The surface this antibody Fv covers is built from several strands, a short helix and the adjoining loops. It offers aromatic and small side chains on one part and a cluster of charges on another. It belongs to a cold shock DNA-binding protein, a transcriptional regulator from Alphaproteobacteria, and the sequence here may be just one domain. All structures and binding effects below are computed, not observed in experiments.

Target: METIQDNNRQDENSLTGIVKWFNPGKGYGFIAPDQGGNDIFVHISAVQHAGLRKLNEGERVRFALQQREGRVAAIGIERLH

Starting Fv: VH: QVQLVQSGAEVKKPGASVKVSCKAFGYTFTHYYIHWVRQAPGQGLEWVGWIDTFDGETRYAQKFQGRVTMTRDTSISTAYMELSRLRSDDTAVYYCAREPFYLFLGFDSWGQGTMVTVSS VL: DIQMTQSPSSVSASVGDRVTIACQASQYISNYLNWYQQRPGKAPQLLIYKASSLQSGVPSRFSGSGSGTDFTLTINSLQPEDFATYYCQQDKSSPFTFGGGTKLEIK

Computed backbone of the complex, before any changes:
């Protein structure tokens, strides 16, 4: 418990949503977050880092937001069902 | 295997320009940033800038702004760095290095370096 | 710009020793700190990312710690192949600046 509460854990910041579309050829897609707001960009690098080959339209996922240089992307992708 | 292969050494006079290439092998080029880092003889590492290989956006360290241009050609998986108005203190080994988008995983593969010598 | 200060600038140690290298950022960088090893005449190689995550293929005698502004690279049980220069780098915000380096010499 104590060792997994730090900010490297993304469970406290985890979001859920539905894959709006993902193009493996272009290497990115978007997730429609369950809480509303703007669609969330997801790059294939984050998908592959999570051990997945691609995402499919309509698929439910858990993810966290990563900010860098004013850009935001989904990371820590986890399929739900 | 992932490999970045850079163009050969260059000798230039002050005031000239140099363009260094960095060809990627063994991975999907447009899925990674390419960074450029230089190292003067006997000195430390200095970040020059980066290019997003997917959309071509660049950011440069302030000291190189106006003298450096980073480009890429996705059809041949190659990044370029051009440095203009060369001075003797631009003498350095110039490295390219890749980084996965958005993950803060560091520069996980580096080219072999390109020595650029600027002398009268 | 975020300035990165490494100490010491050089260290001499024996095989089997434990060595620590410090890195300090001029601003808060959370854990966005990488460590690289550079052998003479070679390109740098990534050792540690996100302050403490060990890059694949790097021996477990290397470890990183710290958060915020103060970071440490530790090499346990120093080996002859660890003769190199070590650099920290912040990647929180551009320019992605490096520390001045620490040269490790093996006795």
């Amino acid at each position: 418990m104590e060792t997994i509460q730090d900010n490297n854990r993304q469970d406290e910041n985890s979001l859920t949503g539905i894959v709006k579309w993902f193009n493996p050829g272009k290497g990115y897609g978007f997730i429609a977050p369950d809480q509303g707001g703007n669609d969330i960009f997801v790059h294939i690098s984050a998908v592959q880092h999570a051990g997945l080959r691609k995402l499919n339209e309509g698929e439910r996922v858990r993810f966290a937001l990563q900010q860098r240089e004013g850009r935001v992307a989904a990371i820590g992708i986890e399929r739900l069902h | 295997q992932v490999q970045l292969v850079q163009s050969g050494a260059e000798v230039k006079k002050p005031g000239a320009s140099v363009k260094v290439s960095c060809k990627a092998f063994g991975y999907t080029f447009t899925h990674y940033y390419i960074h450029w880092v230089r190292q003067a003889p006997g000195q430390g590492l200095e970040w020059v800038g980066w290019i997003d290989t997917f959309d071509g956006e660049t950011r440069y360290a302030q000291k190189f702004q106006g003298r450096v241009t980073m480009t890429r050609d996705t059809s041949i998986s190659t990044a370029y760095m051009e440095l203009s108005r060369l001075r003797s203190d631009d003498t350095a080994v110039y490295y390219c290095a890749r980084e996965p988008f958005y993950l803060f995983l560091g520069f996980d593969s580096w080219g072999q370096g390109t020595m650029v010598t600027v002398s009268s | 710009d975020i300035q990165m200060t490494q100490s010491p600038s050089s260290v001499s140690a024996s095989v089997g020793d434990r060595v620590t290298i410090a890195c300090q950022a001029s601003q808060y960088i959370s854990n966005y700190l990488n460590w690289y090893q550079q052998r003479p005449g070679k390109a740098p190689q990534l050792l540690i990312y996100k302050a403490s995550s060990l890059q694949s293929g790097v021996p477990s005698r290397f470890s990183g710690s710290g958060s915020g502004t103060d970071f440490t690279l530790t090499i346990n049980s120093l080996q002859p192949e660890d003769f190199a220069t070590y650099y920290c780098q912040q990647d929180k915000s551009s320019p992605f600046t490096f520390g001045g380096g620490t040269k490790l010499e093996i006795k």

Numbering runs sequentially along each chain rather than by an antibody scheme. Binder residues carry VH or VL, and residues without a prefix are the target's. At the outset, the binder's CDR-H3 loop lies across F41, H43 and the helix from I44 to H49, while charged binder residues pair with R68, E69 and R71. Each candidate is built on the baseline, the best design so far, and compared with it.

## Candidate 1: Across the VH loops

Problem: VH T30 grazes H43, VH F54 rests on Y28, and VH F101 lies against H43 while its backbone hydrogen-bonds to S45. What does VH T30->Q + VH F54->L + VH F101->L do?

Solution: It ranks better and becomes the baseline. VH Q30 and VH L101 keep their predecessors' contacts, while VH L54 only brushes K26, F41 and H43. R68 gains a hydrogen bond from the VH L103 backbone and a salt bridge with VL D91. Firmer anchoring of that arginine may explain the gain, though no single edit can be credited.

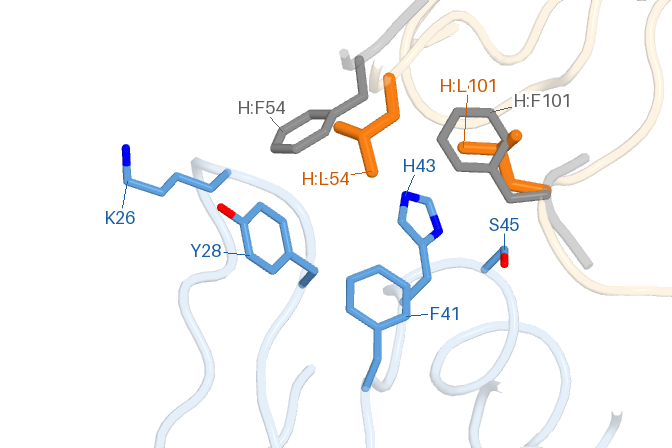
VH F101->L and VH F54->L near K26, Y28, F41, H43 and S45, with old side chains gray, new ones orange and target residues blue. Only one of the repeated predictions is pictured each time, with dashes for its possible hydrogen bonds; a bond that most other predictions lack is treated as absent in the text.

## Candidate 2: Methionine beside H43

Problem: VH L101 sits against H43, its backbone bonded to S45. How does the unbranched side chain of VH L101->M fare?

Solution: The edit is predicted to improve binding and is carried forward. VH M101 has the same partners, VH H31 picks up G27, and the salt bridge between VL D91 and R68 is lost. Flexible methionine may fit the histidine ring more comfortably, but the contacts alone do not explain the gain.

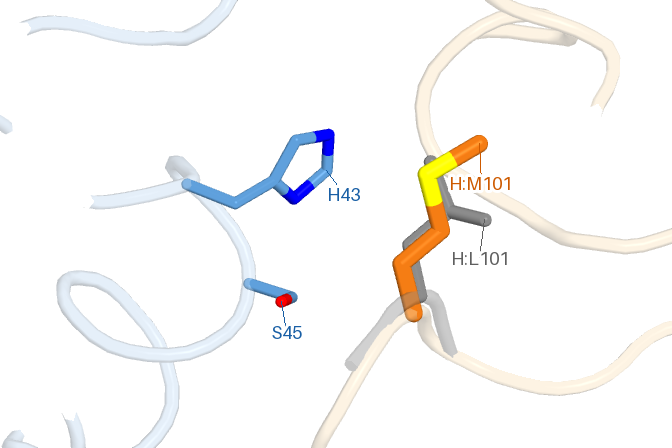
VH L101->M beside H43 and S45.

## Candidate 3: A shorter acid

Problem: VH E99 forms a salt bridge with R68. VH E99->D keeps the charge and removes a methylene group. Does that matter?

Solution: The candidate ranks worse, so glutamate stays. Aspartate still pairs with R68, VL D91 regains its bridge there, and VH W50 hydrogen-bonds to E69, while VH H31 leaves G27. These changes give no clear reason for the decline.

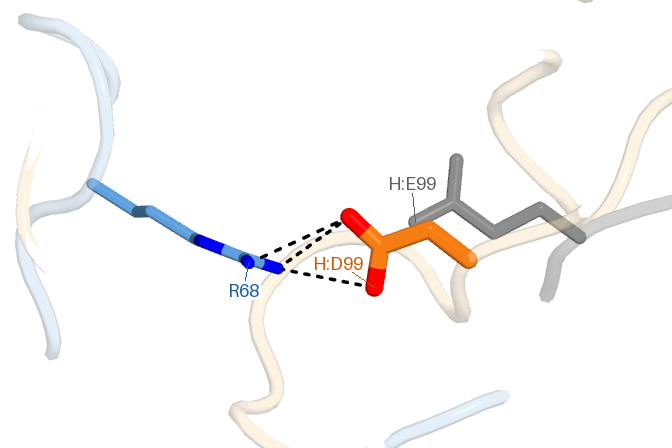
VH E99->D next to R68.

## Candidate 4: Charge and bulk in CDR-H2

Problem: VH W50 leans on R68 and E69, and VH L54 now lightly touches K26, Y28 and H43. What follows from VH W50->K + VH L54->W?

Solution: The modelled interface improves, and both edits join the baseline. VH K50 forms a salt bridge with E69, and VH W54 settles against K26. VH H31 hydrogen-bonds to the G25 backbone, VL D91 bridges to R68 again, and VL Y49 meets H49 as VH L103 leaves it. Lysine complements the acid, and tryptophan offers a broad face to the long K26 side chain, so either edit or both could be responsible.

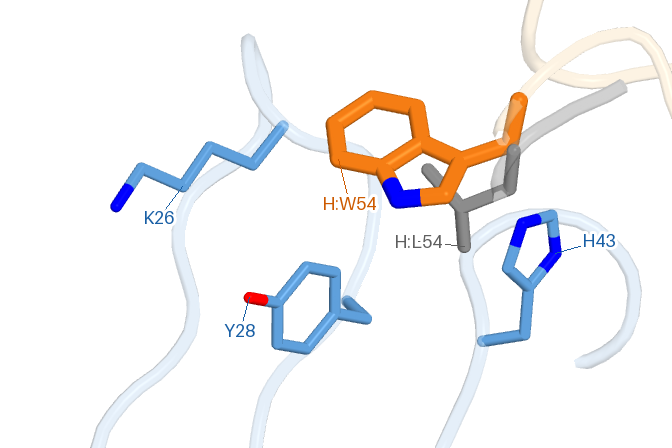
VH L54->W among K26, Y28 and H43.

## Candidate 5: Longer side chains

Problem: VH D55 pairs with R71, VH M101 contacts H43 and S45, and VL S94 hydrogen-bonds to E69. How does VH D55->E + VH M101->R + VL S94->I compare?

Solution: It ranks far worse and is set aside. No reliable placement on the target emerges. Arginine may be unwelcome beside H43, and isoleucine lacks serine's hydroxyl for bonding to E69, but the effects cannot be separated.

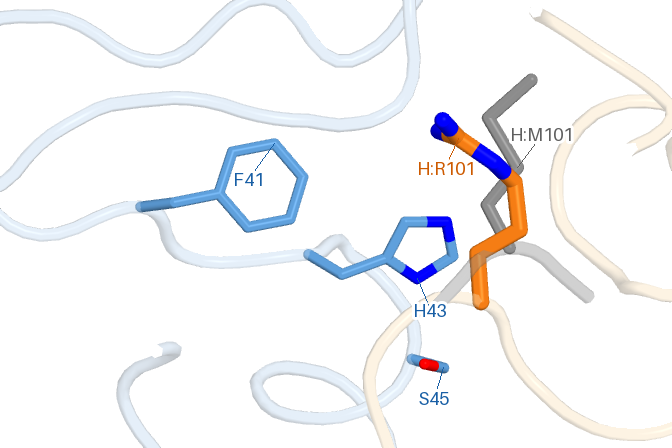
VH M101->R near F41, H43 and S45.

## Candidate 6: Trading aromatics and leucines

Problem: VH L105 rests on H49, while VL F96 only skims R68 and E69. What happens with VH L105->Y + VL F96->L?

Solution: The modelled interface deteriorates sharply, and the baseline stands. VH Y105 still meets H49, but VL L96 has no lasting target contact and the Fv shifts. VL Y32 and VL Y49 gain hydrogen bonds to Q66 and H49, respectively. However, VH D52 and VH D55 lose their salt bridges with R71, and VH H31 loses G25. Those losses probably outweigh the new bonds.

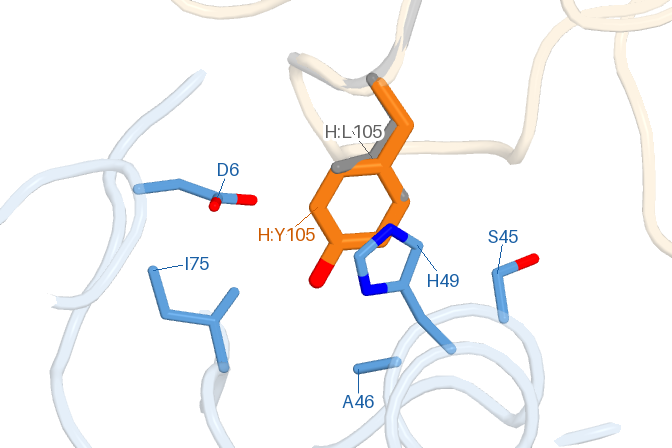
VH L105->Y near S45, A46, H49 and I75, with the old binder overlaid on the new pose.

## Candidate 7: Leucine beside H43

Problem: VH M101 lies against H43 and bonds to S45 through its backbone. With CDR-H2 now changed, what does the reversal VH M101->L do?

Solution: It is predicted to impair binding severely, so methionine remains. The complex has no dependable arrangement. The direction agrees with candidate 2, suggesting that hydrophobicity is not enough here and that leucine's branched shape fits less well.

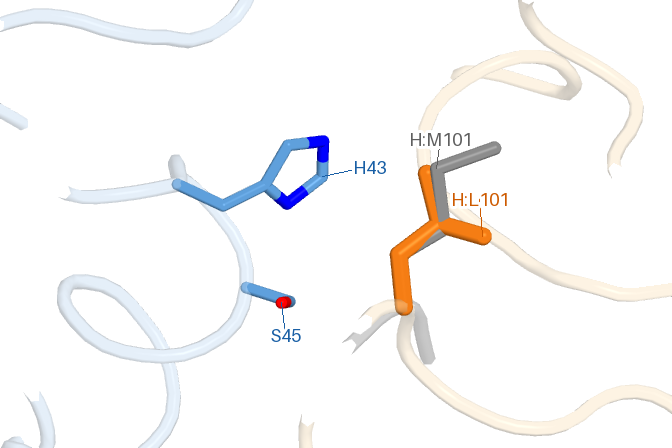
VH M101->L beside H43 and S45.

## Candidate 8: Rings near the helix

Problem: VH H31 bonds to the G25 backbone and touches G27 and I44, and VH M101 contacts H43 and S45. VH L103 covers S45, A46 and I75, its backbone bonded to R68. Where does VH H31->Y + VH M101->F + VH L103->P land?

Solution: It ranks far worse, and none of the edits is kept. VH Y31 meets H43 and I44, VH F101 meets H43, and VH P103 meets H49 and I75, but each position loses its hydrogen bond. VH Y102 gains backbone bonds to S45 and A46 while leaving R71. R68 loses its salt bridge with VL D91 and sits near the like-charged VH K50. Proline may reshape the loop, although its role is not isolated.

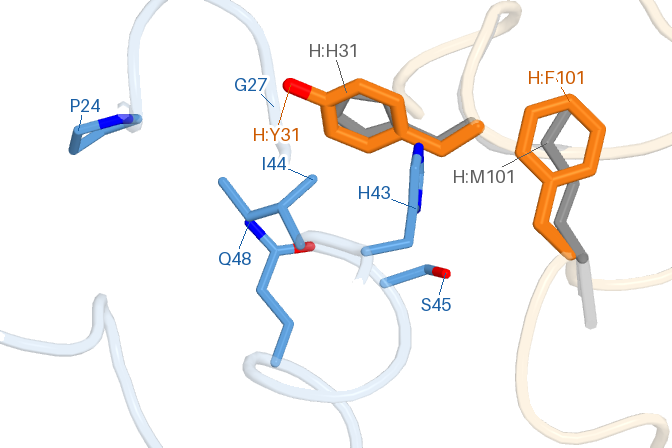
VH H31->Y and VH M101->F near G27, H43, I44 and S45, with the old binder overlaid on the new pose.

## Candidate 9: Smaller side chains

Problem: VH Y102 nestles among F41, H43, R71 and A73, VH F104 lies on Q66 and R68, and VL F96 brushes R68 and E69. What comes of VH Y102->N + VH F104->V + VL F96->V?

Solution: The combination is predicted to impair binding greatly and is dropped. It yields no trustworthy bound structure. Asparagine and valine probably cannot fill the space the rings occupied, though which removal matters most is unknown.

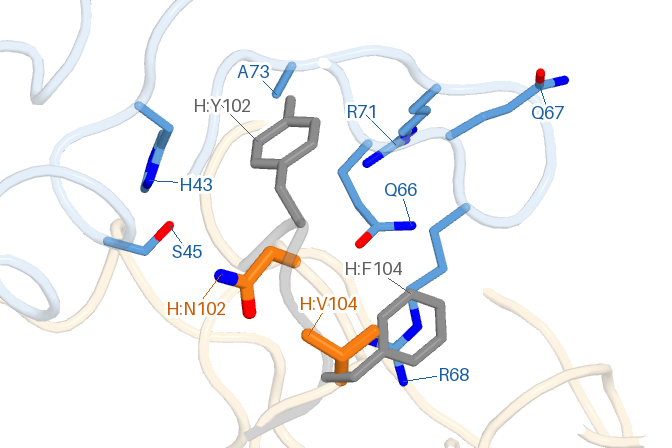
VH Y102->N and VH F104->V near H43, Q66, R68, R71 and A73, with the candidate overlaid on the baseline's pose.

## Candidate 10: A pair of amides

Problem: VH M101 contacts H43 and S45, and VL D91 holds R68 by a salt bridge and a backbone hydrogen bond. How does VH M101->N + VL D91->Q fare?

Solution: It ranks far worse, leaving the baseline unchanged. Its position on the target is uncertain. Glutamine cannot balance the charge of R68, and asparagine offers H43 less nonpolar surface, so both edits may contribute.

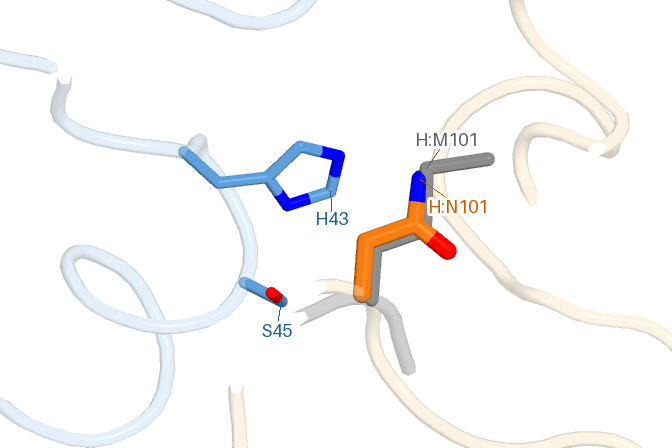
VH M101->N beside H43 and S45.

## Candidate 11: Arginine and tyrosine in CDR-H3

Problem: VH Y102 touches F41, H43, R71 and A73, and VH L105 touches H49. What is the effect of VH Y102->R + VH L105->Y?

Solution: The modelled interface deteriorates badly, and neither edit is retained. No convincing pose remains. Replacing a ring with a positive charge near R71 is a plausible cause, but VH L105->Y also featured in candidate 6 and may share the blame.

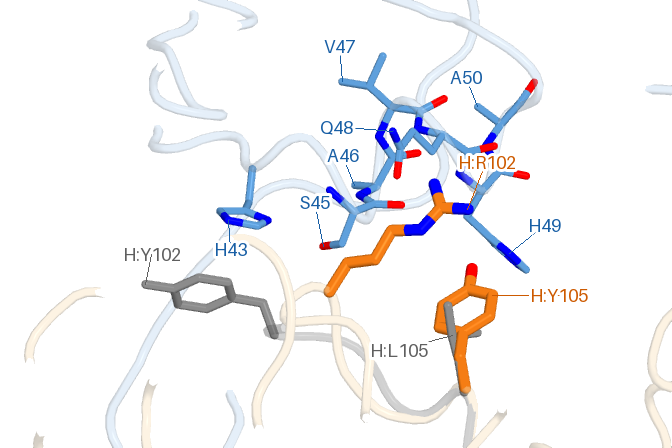
VH Y102->R and VH L105->Y near H43, S45, A46 and H49, with the candidate overlaid on the baseline's pose.

## Candidate 12: Aspartate in a new setting

Problem: VH E99 still pairs with R68, but the baseline now includes VH K50 and VH W54. How does VH E99->D do here?

Solution: This time it ranks far worse, and glutamate again stays. The salt bridge survives and the VH P100 backbone gains a bond to R68. Among other shifts, VH M101 leaves H43, VH H31 loses its G25 bond, and VH R59 no longer lies against E69. The shorter acid may reach its partner only by pulling its neighbours out of place.

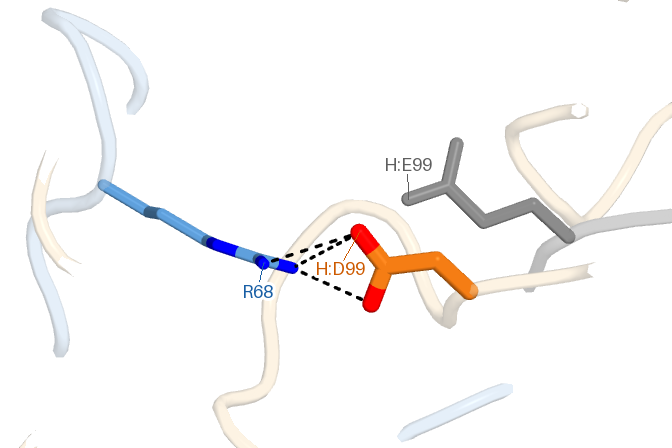
VH E99->D next to R68.

## Candidate 13: Phenylalanine beside H43

Problem: VH M101 rests on H43 with a backbone bond to S45. What if VH M101->F alone restores the starting residue?

Solution: The edit is predicted to impair binding and is not adopted. Phenylalanine keeps both contacts, but VH H31 loses its G25 bond and touches H43, while VH L103 regains H49. The rigid ring seems to fit at some cost to its surroundings.

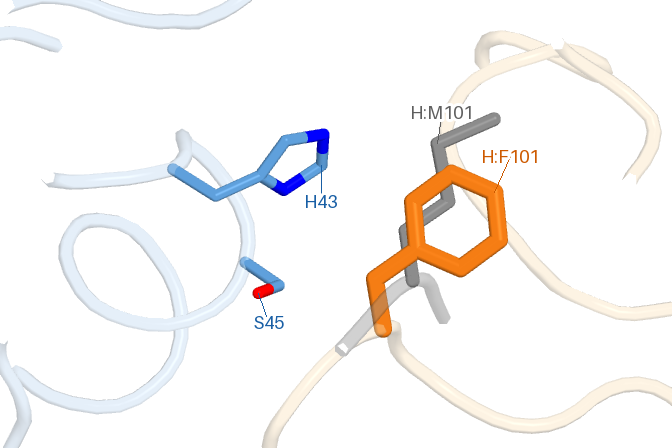
VH M101->F beside H43 and S45.

## Candidate 14: Polar groups by the arginines

Problem: VH Y33 grazes R71, and VH F104 lies along Q66 and R68. How does VH Y33->E + VH F104->Q compare?

Solution: It ranks far worse and is discarded. The Fv cannot be placed with confidence. Arginine's flat charged group and hydrocarbon stem both sit well against aromatic rings, and polar replacements may forfeit that support. Either edit could be the cause.

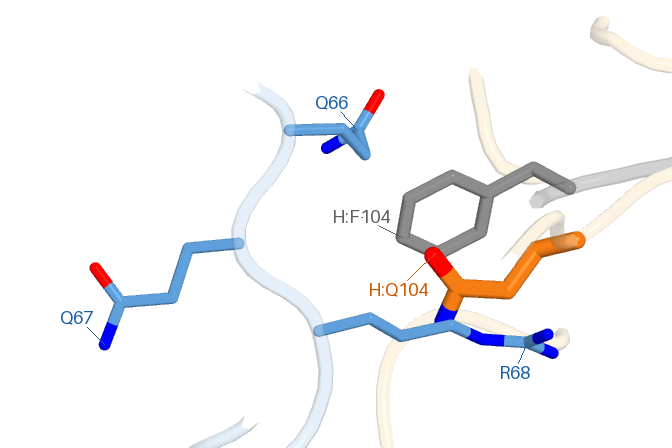
VH F104->Q near Q66, Q67 and R68.

## Candidate 15: Glycine beside H43

Problem: VH M101 leans on H43, but its bond to S45 uses only the backbone. What happens when VH M101->G removes the side chain?

Solution: The modelled interface deteriorates greatly, and methionine is kept. No well-defined complex results. Glycine probably leaves H43 uncovered and makes the loop more flexible.

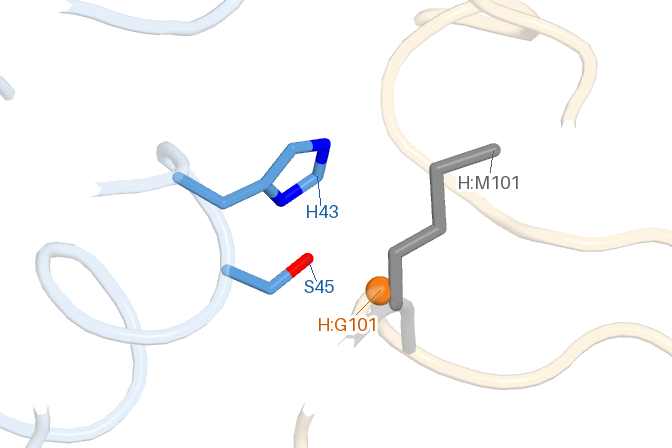
VH M101->G beside H43 and S45.

## What the predictions favor

The best design is candidate 4, which differs from the start by VH T30->Q + VH W50->K + VH F54->W + VH F101->M. It ranks far better than the start, and its interface is predicted with moderate confidence.

Final Fv: VH: QVQLVQSGAEVKKPGASVKVSCKAFGYTFQHYYIHWVRQAPGQGLEWVGKIDTWDGETRYAQKFQGRVTMTRDTSISTAYMELSRLRSDDTAVYYCAREPMYLFLGFDSWGQGTMVTVSS VL: DIQMTQSPSSVSASVGDRVTIACQASQYISNYLNWYQQRPGKAPQLLIYKASSLQSGVPSRFSGSGSGTDFTLTINSLQPEDFATYYCQQDKSSPFTFGGGTKLEIK

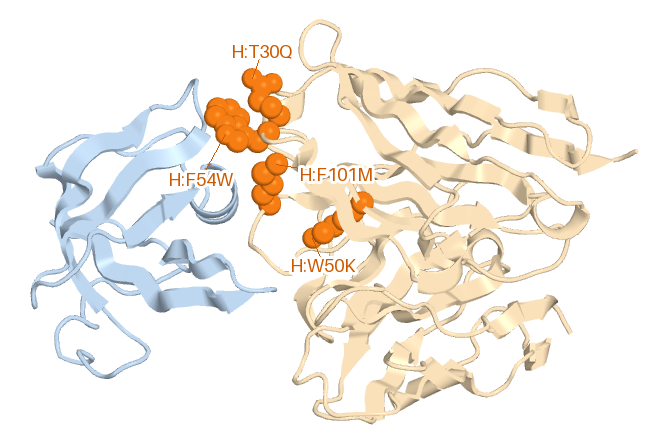
The whole final complex, with the target pale blue, the binder pale orange and side chains that differ from the start as orange spheres.

The predictions favor a hydrophobic, aromatic CDR-H3. VH Y102 covers F41, H43, R71 and A73, VH F104 lies on Q66 and R68, and VH L103 and VH L105 meet the helix. The clearest preference is for VH M101 against H43, where methionine outranks leucine, phenylalanine and glycine in direct comparisons.

They also favor matched charges of suitable reach. R68 pairs with VL D91 and VH E99, where glutamate outranks aspartate in both settings. R71 takes the acids VH D52, VH D55 and VH E57, while E69 takes VH K50, VH R59 and a hydrogen bond from VL S94. VH W54 on K26 and VH H31 at G25 round out the site, though their individual contributions are untested.

The predictions argue against shortening VH E99 or replacing VH M101. Less certainly, because those edits came in groups, they also argue against stripping the CDR-H3 rings, putting arginine or proline into that loop, and neutralizing VL D91. On this surface, a new hydrogen bond is worth having only if the surrounding packing and charge pairs hold together.